Interviewer: The target is the anti-CBASS protein Acb1 from Rhodovulum: MDHTAGRCPFAAQRETHSGVHPLHLRRSILNREILRPVLRQLGLGTMPDDPHVTLAHSLAPVDWGLKVFAPDPHRIAITPQRPRFERGAAGGVDLVFGAPELEARWQALRDAGAVWDLPPFVPRVAFGPAPAELPSICFFAGPVLFGPEWRATPGCVGADAPHHPAKA

The starting minibinder is: MITEKNKKLLKKFFKEALKYFAEGLLEKKEPNGEEKLKVFFEKSVEVYKEQFGPEDKELYEDLDKIYQEMLEKYKELKKKQ

Computed backbone of the complex, before any changes:
């Protein structure tokens, strides 16, 4: 029998389908190899651990029980439009692109009441710190296969939601 | 219009992206891999024509050659599976 089952933070994630919480939705890129030419163009040697796009970042809580705020369980294939590089946070670089499917999802979350606590929305994938000058042209090509949506849980470490008896 | 330097870089990066995409198809033993390679090429060209314009026939002929070479390699490697 697994004696540590009650201590796992992910158990709280599986149990919390309702309630009013901040909302952070992401889609990971499943065909990561498509990004290697981007790494080379940027002079980066390492693939990000989990390259992804963010579709919701609402510090203001939303009702996770509403259907619109439930993670979409489907994969989607996207051909990025007008791919380009923009400087990101902390000296990073973002691959930025148009994607009507992602833009529509973001808009639906906004219309249902999620706040957007980041710079103006454009689909983007963050890479780590890059040289001071960004390439003026991006040679990225798709399609990109995005996985199901998942809720990122930035603040629940160490506060196991069900607080297991073994911790006291 | 795209410069000669940028055309060379574009072809290099396209070839690399296509290679990784094809390798992924082989790894997954994709039954529709040839069709997916064709879609990859067609969608990439569509993006490049929007970004750089359609007028440079030589560029797009070179991209087609890169695609055809990879398609031949893909078919050869697929047979070995």
């Amino acid at each position: 029998m697994d004696h540590t089952a009650g201590r796992c933070p992910f158990a709280a994630q599986r149990e919390t389908h309702s309630g009013v919480h901040p909302l952070h939705l992401r889609r990971s890129i499943l065909n990561r190899e498509i990004l290697r030419p981007v790494l080379r163009q940027l002079g980066l040697g390492t693939m990000p651990d989990d390259p992804h796009v963010t579709l919701a970042h609402s510090l203001a809580p939303v009702d996770w029980g509403l259907k619109v705020f439930a993670p979409d369980p489907h994969r989607i294939a996207i051909t990025p439009q007008r791919p380009r590089f923009e400087r990101g946070a902390a000296g990073g670089v973002d691959l930025v692109f148009g994607a009507p499917e992602l833009e529509a999802r973001w808009q639906a979350l906004r219309d249902a009441g999620a706040v957007w606590d980041l710079p103006p929305f454009v689909p983007r994938v963050a890479f780590g710190p890059a040289p001071a000058e960004l390439p003026s042209i991006c040679f990225f090509a798709g399609p990109v296969l995005f996985g199901p949506e998942w809720r990122a849980t930035p603040g629940c470490v160490g506060a196991d939601a069900p607080h297991h008896p073994a911790k006291a | 219009m795209i410069t000669e330097k940028n055309k060379k870089l574009l072809k290099k990066f396209f070839k690399e992206a296509l290679k990784y995409f094809a390798e992924g198809l082989l790894e997954k033993k994709e039954p529709n891999g040839e069709e997916k390679l064709k879609v990859f090429f067609e969608k990439s060209v569509e993006v490049y024509k929007e970004q750089f314009g359609p007028e440079d026939k030589e560029l797009y002929e070179d991209l087609d050659k890169i695609y055809q070479e990879m398609l031949e390699k893909y078919k050869e490697l697929k047979k070995k599976q």

Designer: Every structure and binding outcome here is a computational prediction, not an assay result.

Interviewer: Would the binder mutant Phe52Trp be preferred over the starting design?

Designer: No, the start is predicted to bind better and remains the baseline. The substitution enlarges an aromatic side chain in helix 2, but neither design docks reliably, so contacts can't explain the loss.

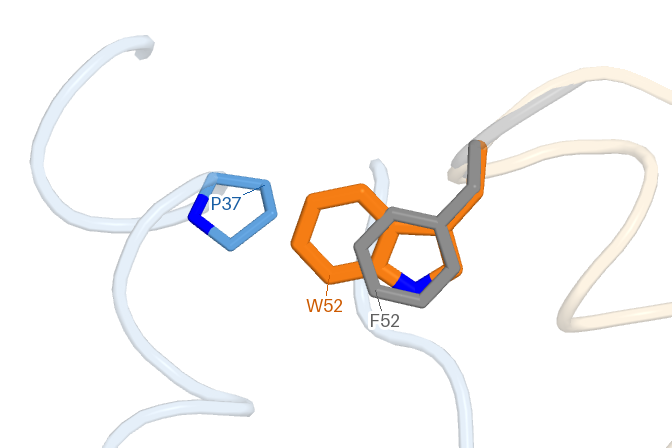
Phe52Trp is shown with target Pro37, with the old side chain gray, the new one orange and target residues blue. Dashes in these pictures mark polar contacts in a single prediction; the text counts only contacts that most of the models share.

Interviewer: What's the likely effect of Leu10Trp?

Designer: A loss in predicted binding. A bulky ring system replaces leucine in helix 1, but with both placements uncertain, the cause is unclear.

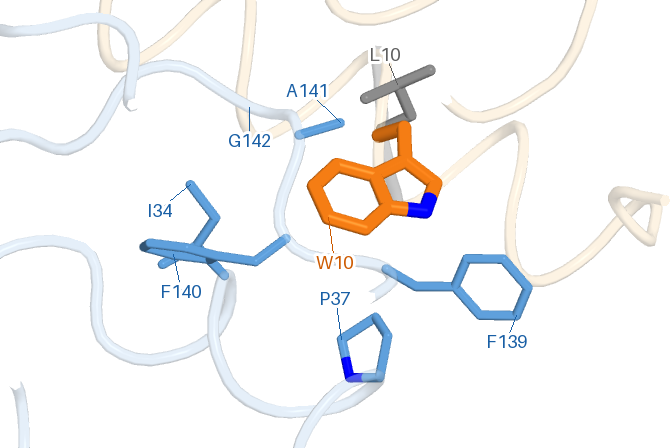
Leu10Trp is shown with target Ile34, Pro37 and Phe139 through Gly142.

Interviewer: What's the verdict on Tyr48Ile?

Designer: Unfavourable, with weaker predicted binding. This helix 2 position gives up its ring and hydroxyl, and there is still no dependable interface to interpret.

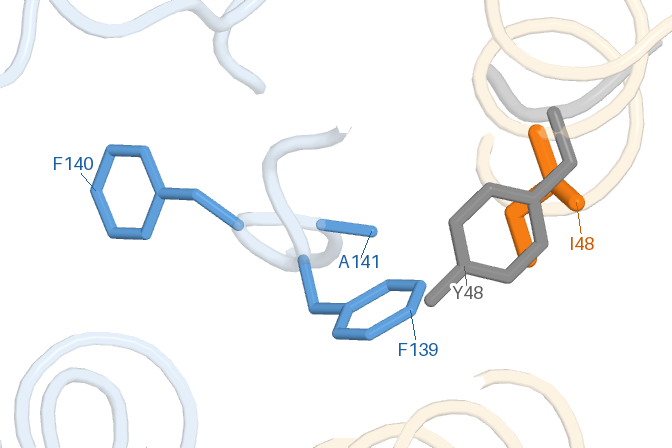
Tyr48Ile is shown with target Phe139, Phe140 and Ala141.

Interviewer: Which direction does binding move with Tyr48His?

Designer: Downward, in the prediction. A smaller, more polar ring also fails to replace tyrosine, though the docking is too uncertain to say why.

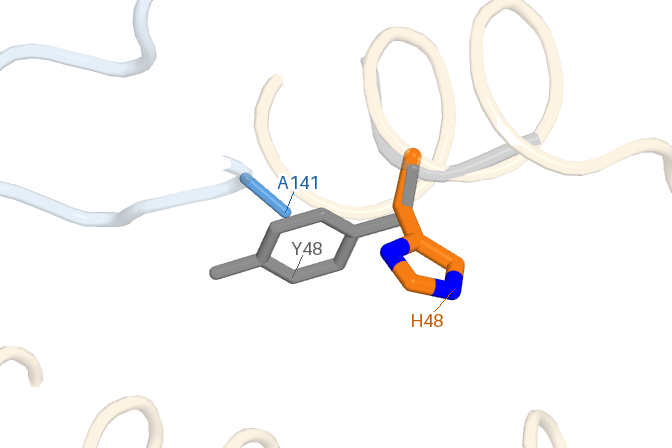
Tyr48His is shown with target Ala141.

Interviewer: Any binding penalty from Ala17Met together with Val47Asn?

Designer: None; it's a predicted bonus, and this mutant becomes the baseline. The previously unsettled binder now has a well-defined placement. Its Met17, in helix 1, rests against target Pro37, Phe140 and Ala141, while its Asn47, in helix 2, hydrogen-bonds to the backbone of target Pro80.

Methionine offers more nonpolar reach than alanine, and asparagine has an amide that valine lacks. Either or both could account for the gain.

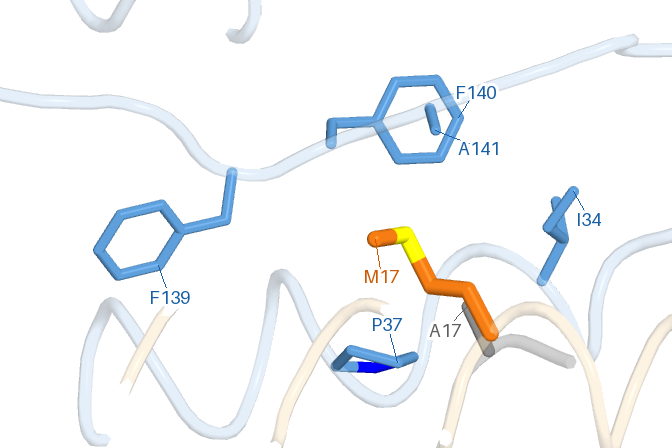
Ala17Met is shown with target Ile34, Pro37 and Phe139 through Ala141.

Interviewer: Would Phe52Gly be preferred over that baseline?

Designer: No, the baseline is predicted to bind far better. Binder Phe52 lies against target Ile137, and without its side chain there is no reliable docking. Glycine removes that nonpolar contact and may also loosen helix 2.

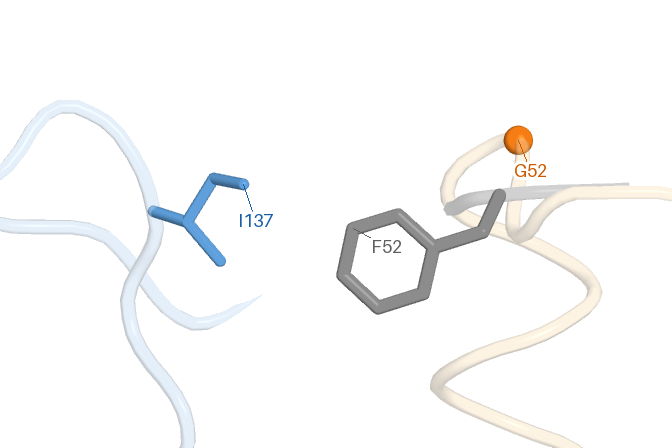
Phe52Gly is shown with target Ile137.

Interviewer: What's the likely effect of Leu10Trp on this baseline?

Designer: A large loss in predicted binding. Binder Leu10 meets target Phe139, whereas the mutant has no settled placement. Tryptophan loses in both backgrounds, which suggests it is too bulky here.

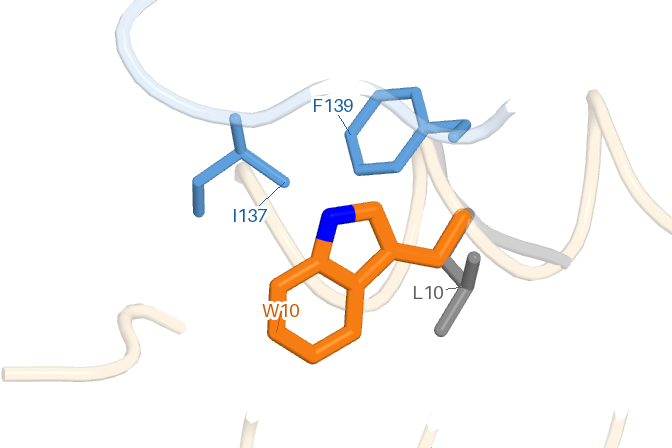
Leu10Trp is shown with target Ile137 and Phe139.

Interviewer: What's the verdict on Tyr20Asn with Phe40Tyr?

Designer: Unfavourable, with weaker computed binding. In the baseline, Tyr20 on helix 1 covers target Glu33, Arg36 and Pro37, and Phe40 on helix 2 covers target Ala141, Gly142 and Pro143. The mutant's position is uncertain. Losing one ring or burying a hydroxyl on the other could be costly, but I can't separate the two.

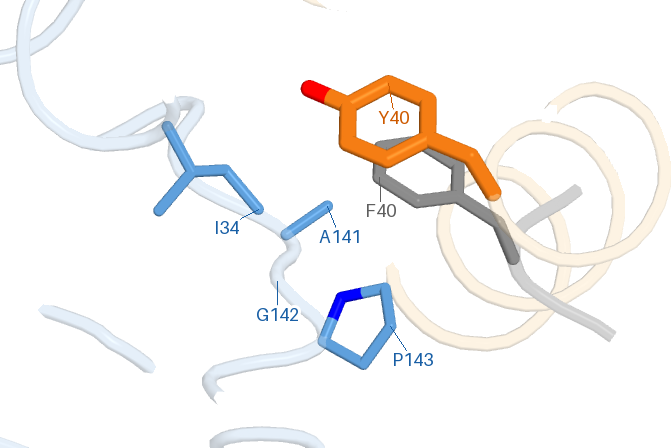
Phe40Tyr is shown with target Ile34 and Ala141 through Pro143.

Interviewer: Which direction does binding move with Asn6Glu plus Tyr20Asp?

Designer: Downward, as modelled. Binder Asn6, in helix 1, touches target Ile137 and Phe139 in the baseline, and the mutant no longer docks convincingly. Glutamate may suit that nonpolar patch poorly, while aspartate replaces a ring with negative charge near target Glu33. Either could be responsible.

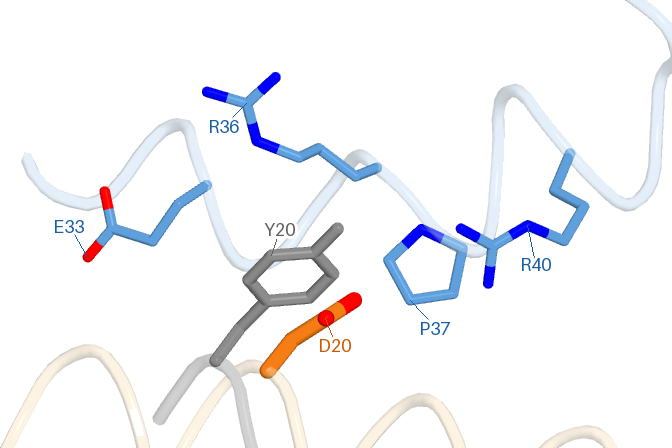
Tyr20Asp is shown with target Glu33, Arg36, Pro37 and Arg40.

Interviewer: Any binding penalty from Phe13Tyr with Tyr20Trp?

Designer: Yes, a predicted penalty. Binder Phe13, in helix 1, contacts target Arg40, Gln41 and Phe139; tyrosine trades Gln41 for Pro37. Binder Trp20 keeps the old ring's partners and adds target Ile34. Elsewhere, binder Asn47 reaches target Pro83, and binder Gln51 hydrogen-bonds to the backbone of target Cys138. These added contacts don't explain the loss, and neither substitution can be singled out.

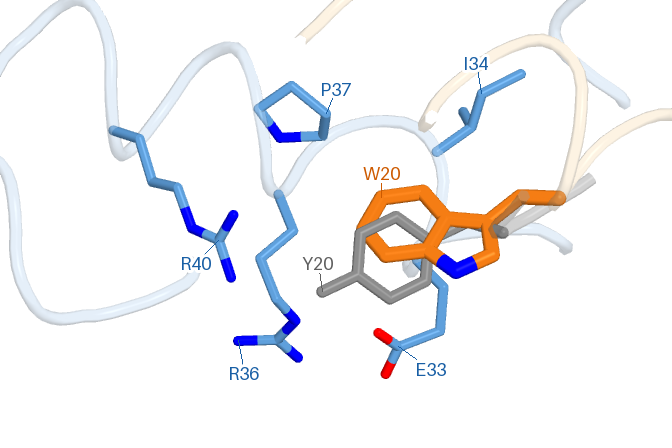
Tyr20Trp is shown with target Glu33, Ile34, Arg36, Pro37 and Arg40.

Interviewer: Would Met17Arg be preferred over the baseline?

Designer: No, the baseline is expected to bind far better. Methionine sits against target Pro37, Phe140 and Ala141, while arginine leaves the binder without a clear placement. Burying a charge on that nonpolar surface is probably expensive.

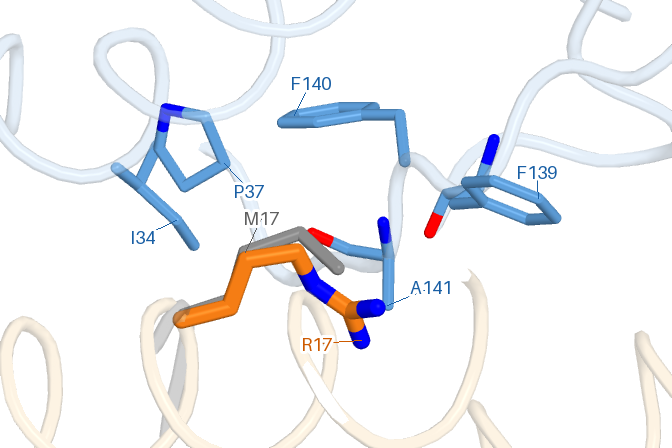
Met17Arg is shown with target Ile34, Pro37 and Phe139 through Ala141.

Interviewer: What's the likely effect of Lys28Arg?

Designer: A large gain in predicted binding, so it joins the baseline. Binder Lys28, in helix 1, sits near target Arg75, another positive charge. Arginine instead touches target Asn31 and forms a salt bridge with target Glu33.

The packing shifts too. Binder Phe13 gains target Val38 and Phe140 but leaves Arg40, and binder Phe21 gains target Ile34. Binder Asn6 loses target Phe139, and binder Met17 loses target Pro37. The benefit may come from the charge pairing, the repacking or both.

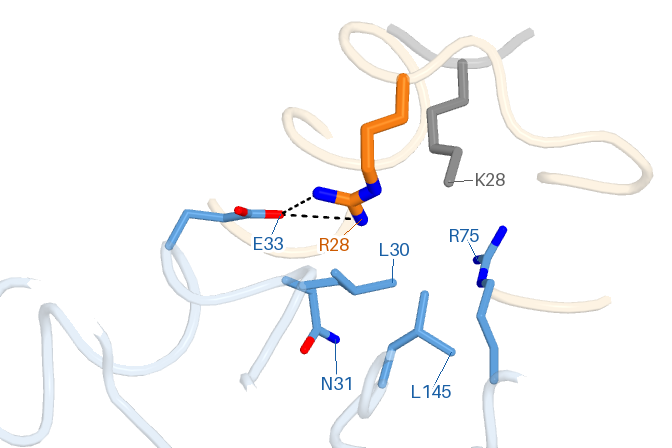
Lys28Arg is shown with target Leu30, Asn31, Glu33, Arg75 and Leu145.

Interviewer: What's the verdict on Phe13Gln?

Designer: Unfavourable, with much weaker predicted binding. Binder Phe13 nestles among target Pro37, Val38, Gln41, Phe139 and Phe140, of which glutamine keeps only Pro37 and Phe139. Binder Ser44 also loses its hydrogen bond to the backbone of target Gly142, and binder Arg28 leaves target Asn31. New contacts from binder Met17, Tyr20 and Phe21 apparently can't compensate. This largely hydrophobic site seems to need the nonpolar ring.

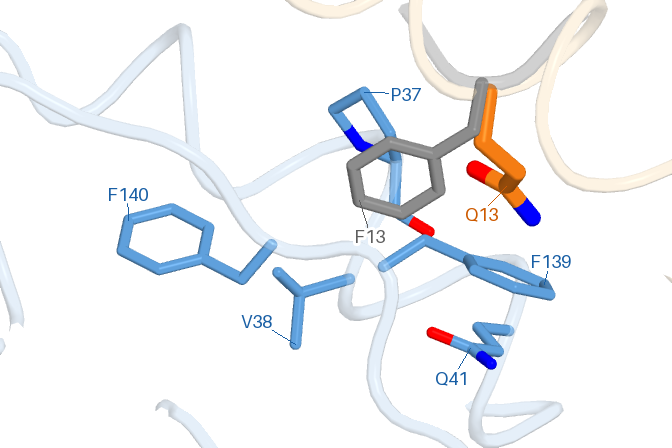
Phe13Gln is shown with target Pro37, Val38, Gln41, Phe139 and Phe140.

Interviewer: Which direction does binding move with Met17Ile?

Designer: Nowhere much; predicted binding stays about flat, so the baseline keeps methionine. Both side chains touch target Phe140, but isoleucine exchanges target Ala141 for Ile34 and Pro37, while binder Phe13 loses target Gln41. The patch seems to accept either hydrophobic shape.

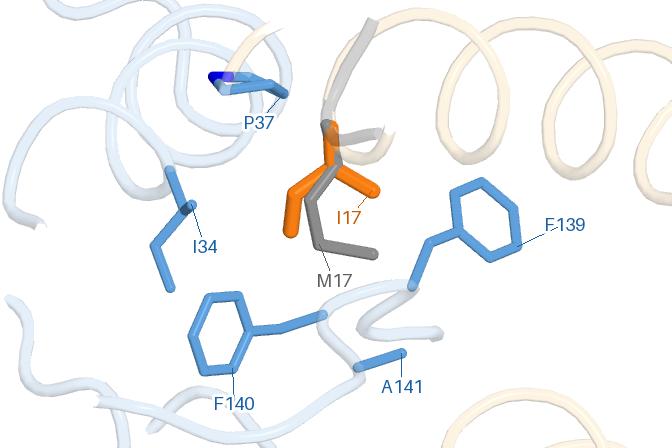
Met17Ile is shown with target Ile34, Pro37 and Phe139 through Ala141.

Interviewer: Any binding penalty from Leu9Ala?

Designer: None; it's a predicted bonus, and the substitution is kept. Alanine in helix 1 touches target Phe139, as leucine does. Binder Met17 gains target Ile34, and binder Tyr20 makes a backbone hydrogen bond to target Asn31.

However, binder Lys12 approaches the like-charged target Arg40, binder Phe13 leaves target Gln41, and binder Arg28 loses target Asn31 and the Glu33 salt bridge. The smaller side chain may let the helix settle differently, but these mixed changes don't clearly explain the gain.

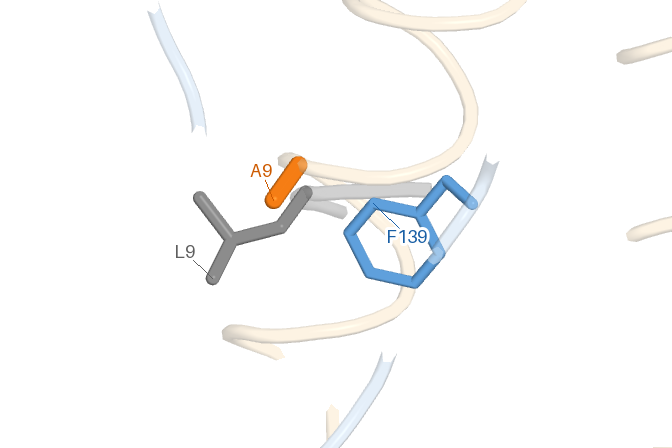
Leu9Ala is shown with target Phe139.

Interviewer: Which design comes out best overall?

Designer: The one carrying Leu9Ala, Ala17Met, Lys28Arg and Val47Asn, predicted to bind far better than the start: MITEKNKKALKKFFKEMLKYFAEGLLERKEPNGEEKLKVFFEKSVENYKEQFGPEDKELYEDLDKIYQEMLEKYKELKKKQ

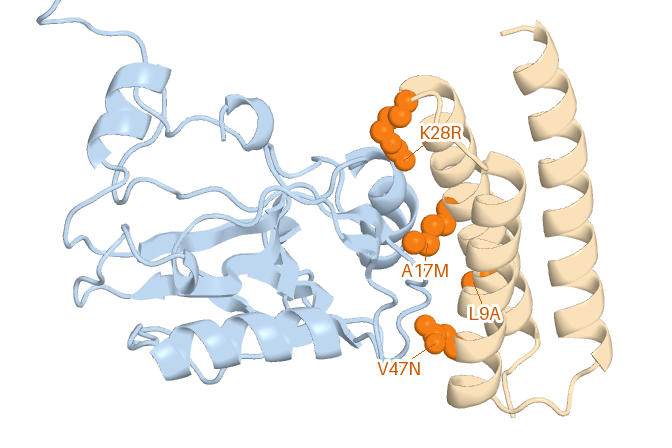
The final complex has the target in pale blue and the binder in pale orange, with side chains that differ from the start as orange spheres.

Interviewer: What does this target want from a binder?

Designer: The predictions favour nonpolar coverage of target Ile34, Pro37, Val38 and Phe139 through Ala141. On binder helix 1, that means phenylalanine at 13, methionine or isoleucine at 17, leucine at 10 and a small alanine at 9, alongside the rings of Tyr20 and Phe21.

On helix 2, the favoured design sets Phe40 against target Gly142 and Pro143, Tyr48 against target Phe139 and Ala141, and Phe52 against target Ile137 and Phe139. Binder Ser44, Asn47 and Tyr48 hydrogen-bond to the target's backbone.

Binder Glu16 and Glu30 pair with target Arg40 and Arg75 respectively, though no mutant tests them. Arginine is favoured over lysine at binder position 28, even though it ends up near target Arg75 without its salt bridge.

The predictions argue against charge at binder position 17, glutamine at 13, tryptophan at 10, glycine or tryptophan at 52, and isoleucine or histidine at 48. Replacing binder Tyr20 also looks risky, but that evidence comes only from paired substitutions.